The target is the toxin CcdB from Alphaproteobacteria. The site on it combines a short helical stretch with neighboring loops.

Target sequence: MAALDIHANPEPRTRGAMPYVIELQANLLSDLNTRLVAPLAPARLYKGAIPHLNPVIDIAGEPHVLLTHQMAALPARLFAAPPVANAEEHRYEIVAAVDFLVTGI

Starting binder, a 65-residue minibinder: GKLKLTEEELEGLYLLYMDEESGRFFEFSDEEAEKYVEAAEEILEENDIDDPMEIVKLAVEKLNQ

The predicted pose of the binder on its target:
């Protein structure tokens, strides 16, 4: 089962536009030294959401666009702090976005 | 109403724009990032544009002429 934990973006240079990242990697794979993540940008800042690819996730009462196409592997040690939120409510949309990125369907 | 963006938001949007346009990561000096942020602030002040990414796009175009 994918974590879907939402963390503060550990990269300070991009944090102003993408304050959060979401873990897309399954919990079963937590022994790996990397985490596959994608950034989240407030919808007020990012207007170019592509249908199916970029679902909207509510975080702290504000809509954020999931930038699925910008996923990256980061060192696992960057996620030691507790997550700030979890996107379980959007699981099927997020999994569908990843499927769409990979397969085009 | 004029769109209001912080320098931190403009820097983050600039980096996102460059990744999406070039498909590559850049190493930017603080001095280089500051020039793009400053250009974006001028465009924001001089125009009534409501899309933050369009502001950044115009700043990049202005400085790359």
């Amino acid at each position: 089962m994918a974590a879907l934990d939402i963390h503060a973006n550990p990269e300070p240079r991009t944090r102003g536009a993408m304050p959060y990242v979401i873990e897309l990697q399954a919990n079963l794979l937590s022994d790996l030294n990397t985490r596959l993540v994608a950034p989240l940008a407030p919808a007020r800042l990012y207007k170019g959401a592509i249908p199916h690819l970029n679902p909207v996730i509510d975080i702290a009462g504000e809509p954020h666009v999931l930038l699925t196409h910008q996923m990256a592997a980061l060192p696992a040690r960057l996620f030691a702090a507790p997550p700030v939120a979890n996107a379980e409510e959007h699981r099927y949309e997020i999994v569908a976005a990843v499927d769409f990125l990979v397969t085009g369907i | 109403g004029k769109l209001k963006l912080t320098e931190e938001e403009l820097e983050g949007l600039y980096l996102l724009y460059m990744d999406e346009e070039s498909g590559r990561f850049f190493e930017f000096s603080d001095e280089e990032a500051e020039k793009y942020v400053e250009a974006a602030e001028e465009i924001l002040e001089e125009n009534d544009i409501d899309d933050p990414m369009e502001i950044v796009k115009l700043a990049v175009e202005k400085l790359n002429q």

The target's helical stretch includes Arg13, Thr14, Gly16 and Ala17, and its loops supply Met18, Arg44, Leu45, Tyr46, Lys47, Leu67, His69 and Gln70. Every structure and binding outcome here is a computer prediction, not a measurement. Each variant is compared with its parent, the best design so far. Residues are the binder's unless marked as the target's.

## Variant 1

Problem: Asp19, in helix 1, grazes target Gln70. How would you describe the predicted impact of tyrosine in its place?

Solution: Positive, most likely, and this becomes the parent. Tyr19 packs against target Gln70, probably because its ring offers more surface. Glu20 shifts a hydrogen bond from target His69 to target Gln70, which Leu16 stops touching.

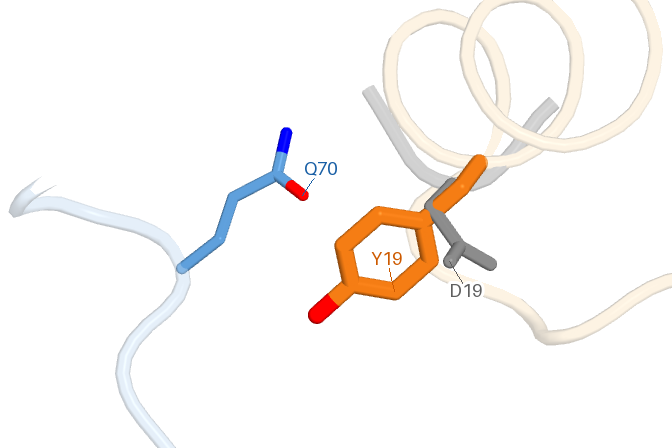
Tyrosine (orange) in place of Asp19 (gray), beside target Gln70 (blue). Throughout, dashed lines are the polar contacts of just the one model drawn; the description keeps to bonds found in a majority of the models.

## Variant 2

Problem: Lys35, in helix 2, has no stable target contact. What binding change is predicted with arginine in its place?

Solution: None. Arginine keeps the charge and also misses the target. The parent stays.

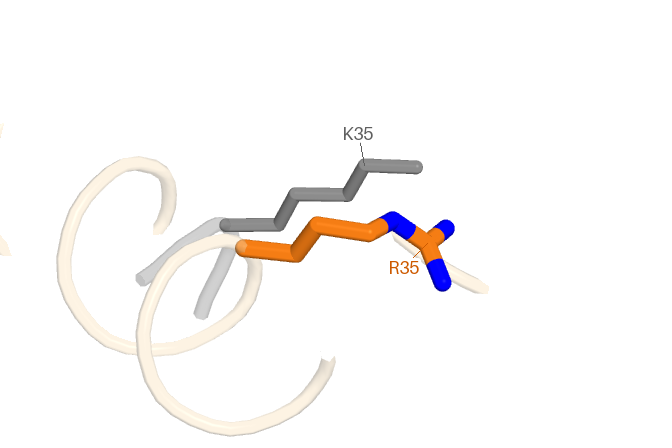
Arginine in place of Lys35, with no target residue nearby.

## Variant 3

Problem: Take tyrosine in place of Phe26 and leucine in place of Phe28, both in a loop, and valine in place of Ile55 in helix 3. Only Phe28 contacts the target, through a backbone hydrogen bond to its Arg13. True or false: predicted binding weakens.

Solution: False, it is predicted to strengthen, and all three mutations carry forward. Leu28 keeps the backbone bond and the others remain off the interface, so contacts do not explain the gain.

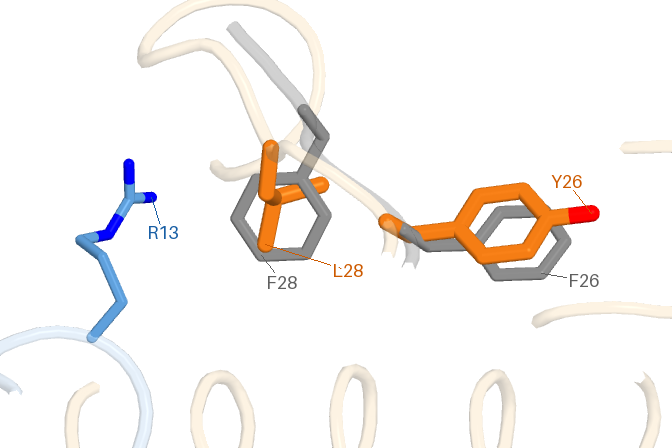
Leucine in place of Phe28 and tyrosine in place of Phe26, with target Arg13.

## Variant 4

Problem: In helix 1, Glu9 forms a salt bridge with target Arg44 and packs on target Leu45, Glu11 pairs with target Arg13, and Leu13 rests on target Ala17 and Leu45. Loop residue Ser29 brushes target Arg13. Is it worth putting serine, lysine, isoleucine and tryptophan in their respective places?

Solution: Probably not; predicted binding falls sharply, and the parent stays. No reliable bound arrangement emerges. Removing two acids that pair with arginines is a plausible cause, though no mutation is isolated.

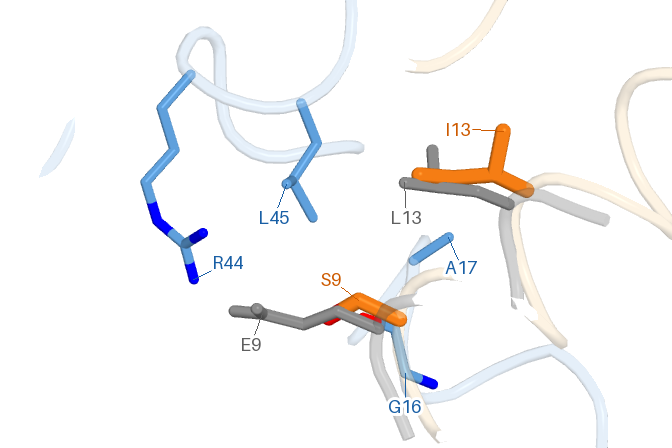
Serine in place of Glu9 and isoleucine in place of Leu13, with target Gly16, Ala17, Arg44 and Leu45.

## Variant 5

Problem: Loop residue Arg24 lies off the interface. Does glutamine in its place strengthen the predicted hold?

Solution: No, predicted binding stays roughly where it was. Gln24 makes no lasting contact either, and is not kept.

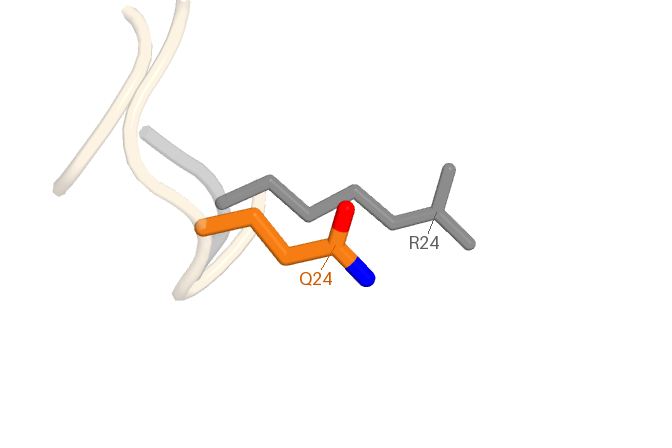
Glutamine in place of Arg24, with no target residue nearby.

## Variant 6

Problem: Glu11's side chain and Leu28's backbone both engage target Arg13. What is the predicted impact of leucine in place of Glu11 with phenylalanine in place of Leu28?

Solution: Strongly negative, most likely, so both are dropped. The model cannot place the binder with confidence. Earlier designs dock with Phe28, so losing the acid is the likelier cause.

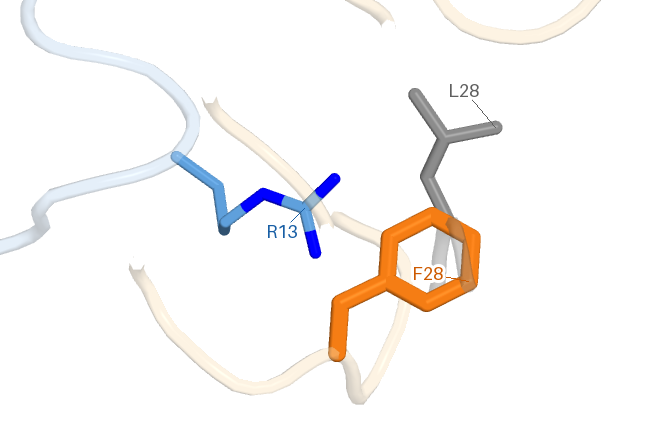
Phenylalanine in place of Leu28 near target Arg13, with the variant overlaid on the parent's pose.

## Variant 7

Problem: Glu8, in helix 1, skims target Gly16 and Ala17, while Ser29 skims target Arg13. What is predicted for methionine in place of Glu8 with valine in place of Ser29?

Solution: Decline. The parent stays. Both contacts remain marginal and leave the drop unexplained, though polar residues may suit these edge positions better.

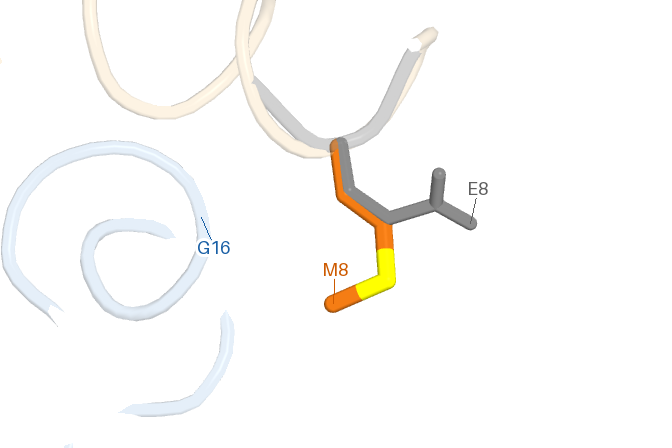
Methionine in place of Glu8, with target Gly16.

## Variant 8

Problem: Tyr19 packs on target Gln70, and Met53, in helix 3, on target Tyr46. True or false: histidine in place of Tyr19 with leucine in place of Met53 weakens predicted binding.

Solution: False; predicted binding barely shifts, and the parent stays. Both contacts survive, suggesting that another ring and another hydrophobic side chain can do these jobs.

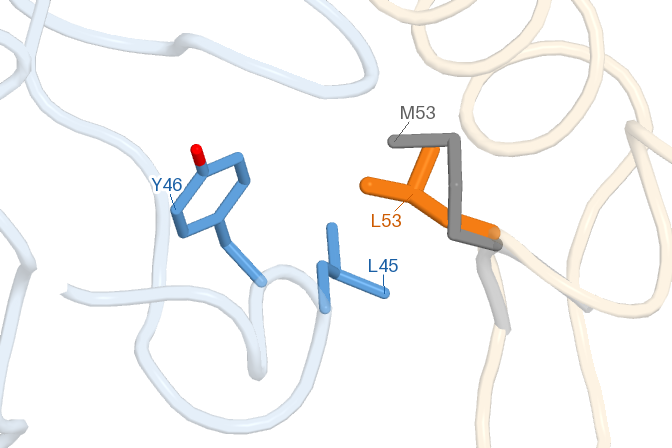
Leucine in place of Met53, with target Leu45 and Tyr46.

## Variant 9

Problem: Loop residue Leu5 grazes target Leu45, and Leu16, in helix 1, nestles against target Met18, Tyr46 and Leu67. Is isoleucine in place of Leu5 with tyrosine in place of Leu16 worthwhile?

Solution: Probably not; a large loss of binding is predicted, and neither is kept. Ile5 packs on target Leu45, while Tyr16 additionally reaches target Gln70 and hydrogen-bonds to target Tyr46 and His69. Glu20 regains target His69, but both it and Met53 lose target Tyr46. The bulkier ring may displace more useful contacts than it adds.

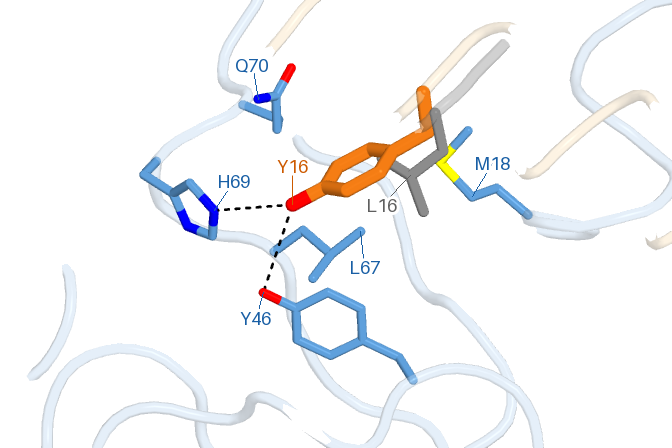
Tyrosine in place of Leu16, with target Met18, Tyr46, Leu67, His69 and Gln70.

## Variant 10

Problem: Lys57, in helix 3, makes no lasting target contact. Does arginine in its place strengthen predicted binding?

Solution: No, the prediction is about level, and the parent stays. Arg57 likewise finds no partner.

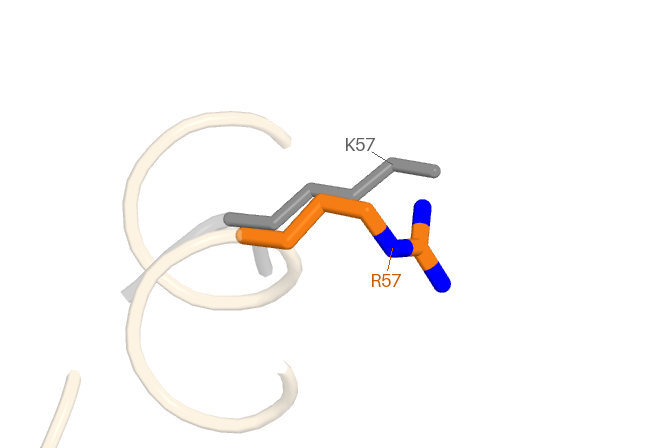
Arginine in place of Lys57, with no target residue nearby.

## Variant 11

Problem: Take valine in place of Leu15, asparagine in place of Tyr19, phenylalanine in place of Leu28 and arginine in place of Lys62. Leu15, in helix 1, packs on target Arg13 and Thr14, Tyr19 on target Gln70, and Leu28 bonds to target Arg13. Lys62, in helix 3, is off the interface. What impact is predicted?

Solution: Negative, most likely, so the parent stays. Val15 retains only target Thr14, Asn19 scarcely reaches target Gln70, and Glu20 stops packing on target Tyr46. These losses may outweigh new packing by Phe28 and a salt bridge from Asp30, both with target Arg13.

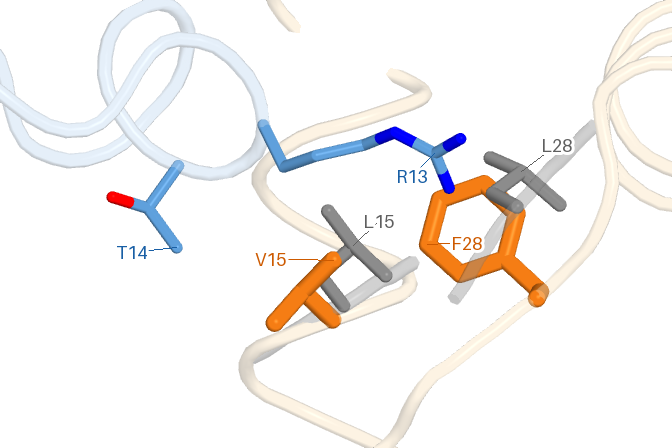
Valine in place of Leu15 and phenylalanine in place of Leu28, with target Arg13 and Thr14.

## Variant 12

Problem: Glu8 brushes target Gly16 and Ala17, Tyr19 lies on target Gln70, and Leu28 bonds to target Arg13. Give a verdict on the predicted effect of aspartate, isoleucine and phenylalanine in their respective places.

Solution: Decline. None is kept. Asp8 and Phe28 preserve the old contacts, but Ile19 hardly meets target Gln70. A ring at 19 again seems useful, although both declines also restore Phe28.

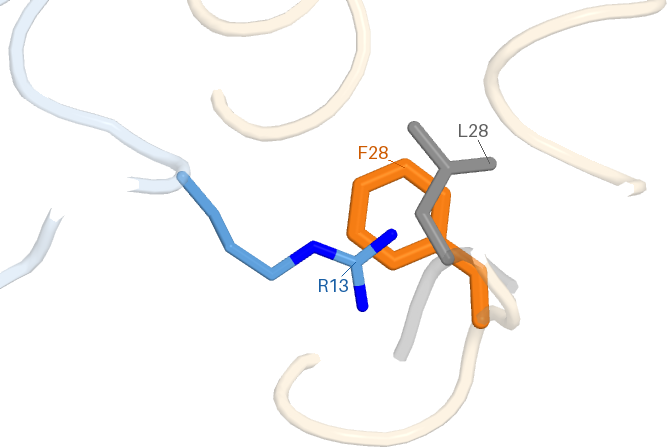
Phenylalanine in place of Leu28 near target Arg13, with the parent overlaid on the variant's pose.

## Variant 13

Problem: In helix 1, Gly12 skims target Arg13, Thr14 and Ala17, Leu15 packs on the first two, and Glu20 hydrogen-bonds to target Tyr46 and Gln70. Met53 leans on target Tyr46. True or false: methionine, isoleucine, arginine and isoleucine in their respective places weaken predicted binding.

Solution: True, it is predicted to be far weaker, and the parent stays. No dependable complex emerges. Methionine may crowd the space glycine leaves, and arginine cannot accept hydrogen bonds as glutamate does, but blame cannot be assigned.

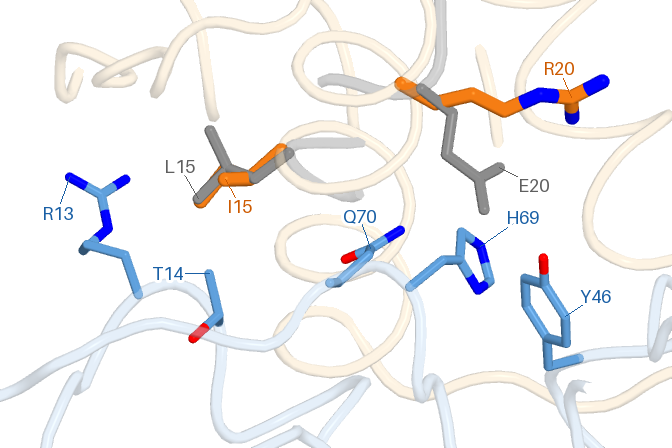
Arginine in place of Glu20 and isoleucine in place of Leu15, overlaid on the parent's pose, with target Arg13, Thr14, Tyr46, His69 and Gln70.

## Variant 14

Problem: In helix 1, Tyr14 has no stable target contact, while Leu15 packs on target Arg13 and Thr14. Is valine in place of Tyr14 with proline in place of Leu15 worthwhile?

Solution: Probably, yes. A gain in binding is predicted, making this the parent. Val14 stays off the target and Pro15 touches only its Thr14. Target Arg13 gains packing from Glu11 and a salt bridge from Asp30, while Leu13 loses target Leu45 and Leu16 loses target Leu67. Proline usually disrupts helices, but here the pair may let the acids settle around the arginine.

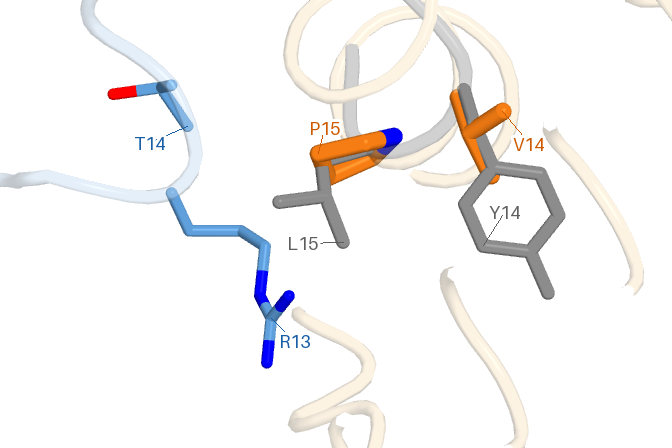
Proline in place of Leu15 and valine in place of Tyr14, with target Arg13 and Thr14.

## Variant 15

Problem: Take glutamine in place of Arg24, lysine in place of Phe25 and threonine in place of Ile49, all in loops, plus valine in place of Ile43 in helix 2. None of these positions holds the target. Does predicted binding strengthen?

Solution: Yes, a stronger hold is predicted, and all four carry forward. No new contact explains it. Gln24 alone was neutral earlier, hinting that the others contribute, perhaps through the fold.

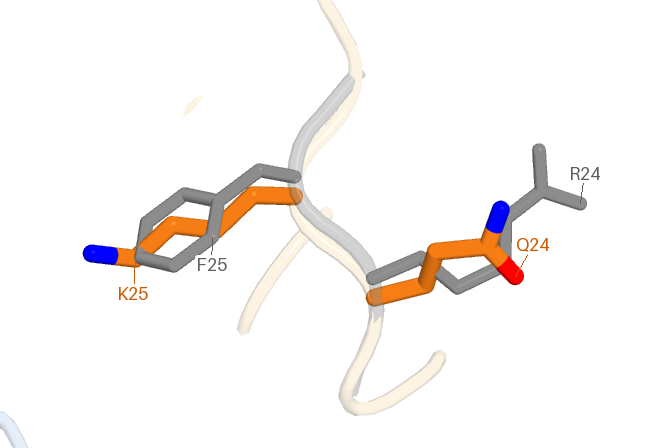
Lysine in place of Phe25 and glutamine in place of Arg24, with no target residue nearby.

## Variant 16

Problem: Leu44 in helix 2, Asn47 in a loop and Lys62 all lack stable target contacts. What is the predicted impact of isoleucine, glutamate and arginine in their respective places?

Solution: Negligible, most likely. The replacements also miss the target, and the parent stays.

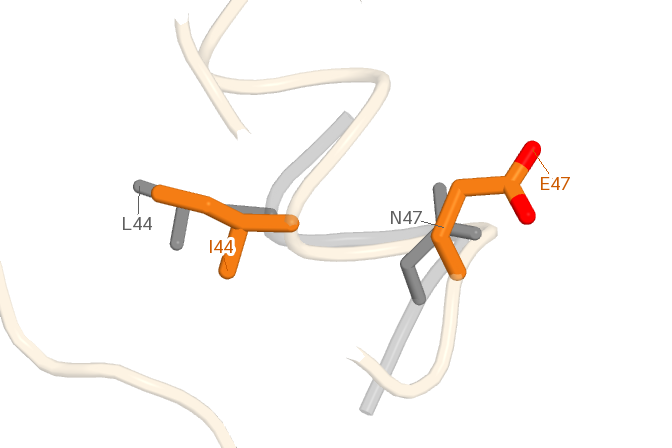
Isoleucine in place of Leu44 and glutamate in place of Asn47, with no target residue nearby.

## Variant 17

Problem: Take arginine in place of Glu7 in helix 1, glutamate in place of Asn47 and arginine in place of Lys62, all off the interface. What binding change is predicted?

Solution: None. The parent stays. The new residues make no stable contact, and Glu11 loses its salt bridge to target Arg13, a loss that Asp30 may cushion.

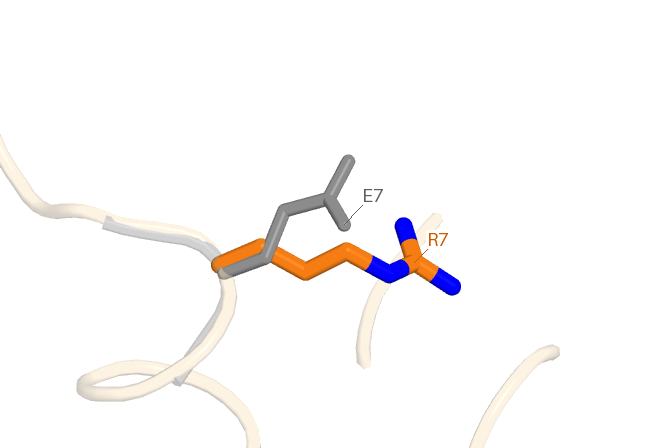
Arginine in place of Glu7, with no target residue nearby.

## Variant 18

Problem: Glu9 engages target Arg44 and Leu45, while Glu11 and helix 2's Asp30 both pair with target Arg13. True or false: aspartate, leucine and glycine in their respective places weaken predicted binding.

Solution: True, the predicted loss is large, and the parent stays. Asp9 keeps its contacts, but target Arg13 loses both acids and Leu28's backbone bond, and now has the like charge of Lys25 nearby. Helix 1's packing also shifts, with Pro15 leaving target Thr14. Stripping the arginine's partners is the likely cause.

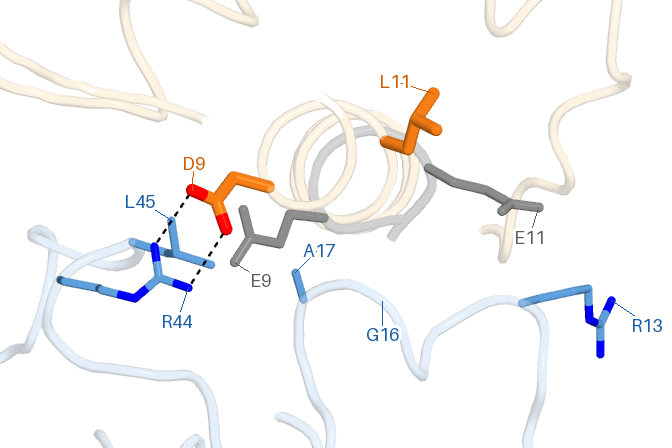
Aspartate in place of Glu9 and leucine in place of Glu11, with target Arg13, Gly16, Ala17, Arg44 and Leu45.

## What the target wants

The best design is variant 15, predicted to bind far better than the start: GKLKLTEEELEGLVPLYMYEESGQKYELSDEEAEKYVEAAEEVLEENDTDDPMEVVKLAVEKLNQ

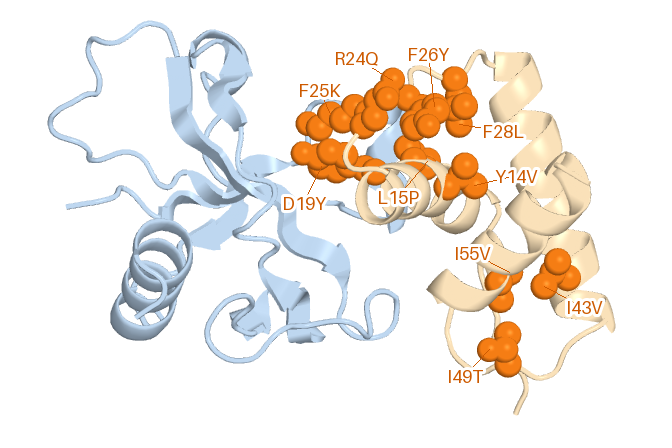
The final complex, with the target pale blue, the binder pale orange and side chains that differ from the start as orange spheres.

The predictions favor acids facing the target's arginines: Glu9 at its Arg44, and Glu11 and Asp30 at its Arg13, which also meets Leu28's backbone and Ala33. They favor a ring at 19 against target Gln70, with Glu20 hydrogen-bonding to target Tyr46 and Gln70.

Moderately sized nonpolar residues supply most of the remaining packing: Leu13 on target Ala17, Pro15 on target Thr14, Leu16 on target Met18 and Tyr46, Pro52 on target Leu45 and Lys47, and Met53 on target Tyr46.

The predictions argue against replacing Glu11 with leucine or lysine, adding bulk at 12 or 16, reversing the charge at 20 or giving up the ring at 19, though each warning comes from combined mutations. Single swaps away from the interface change little, while some combinations there improve predicted binding for reasons the contacts do not reveal.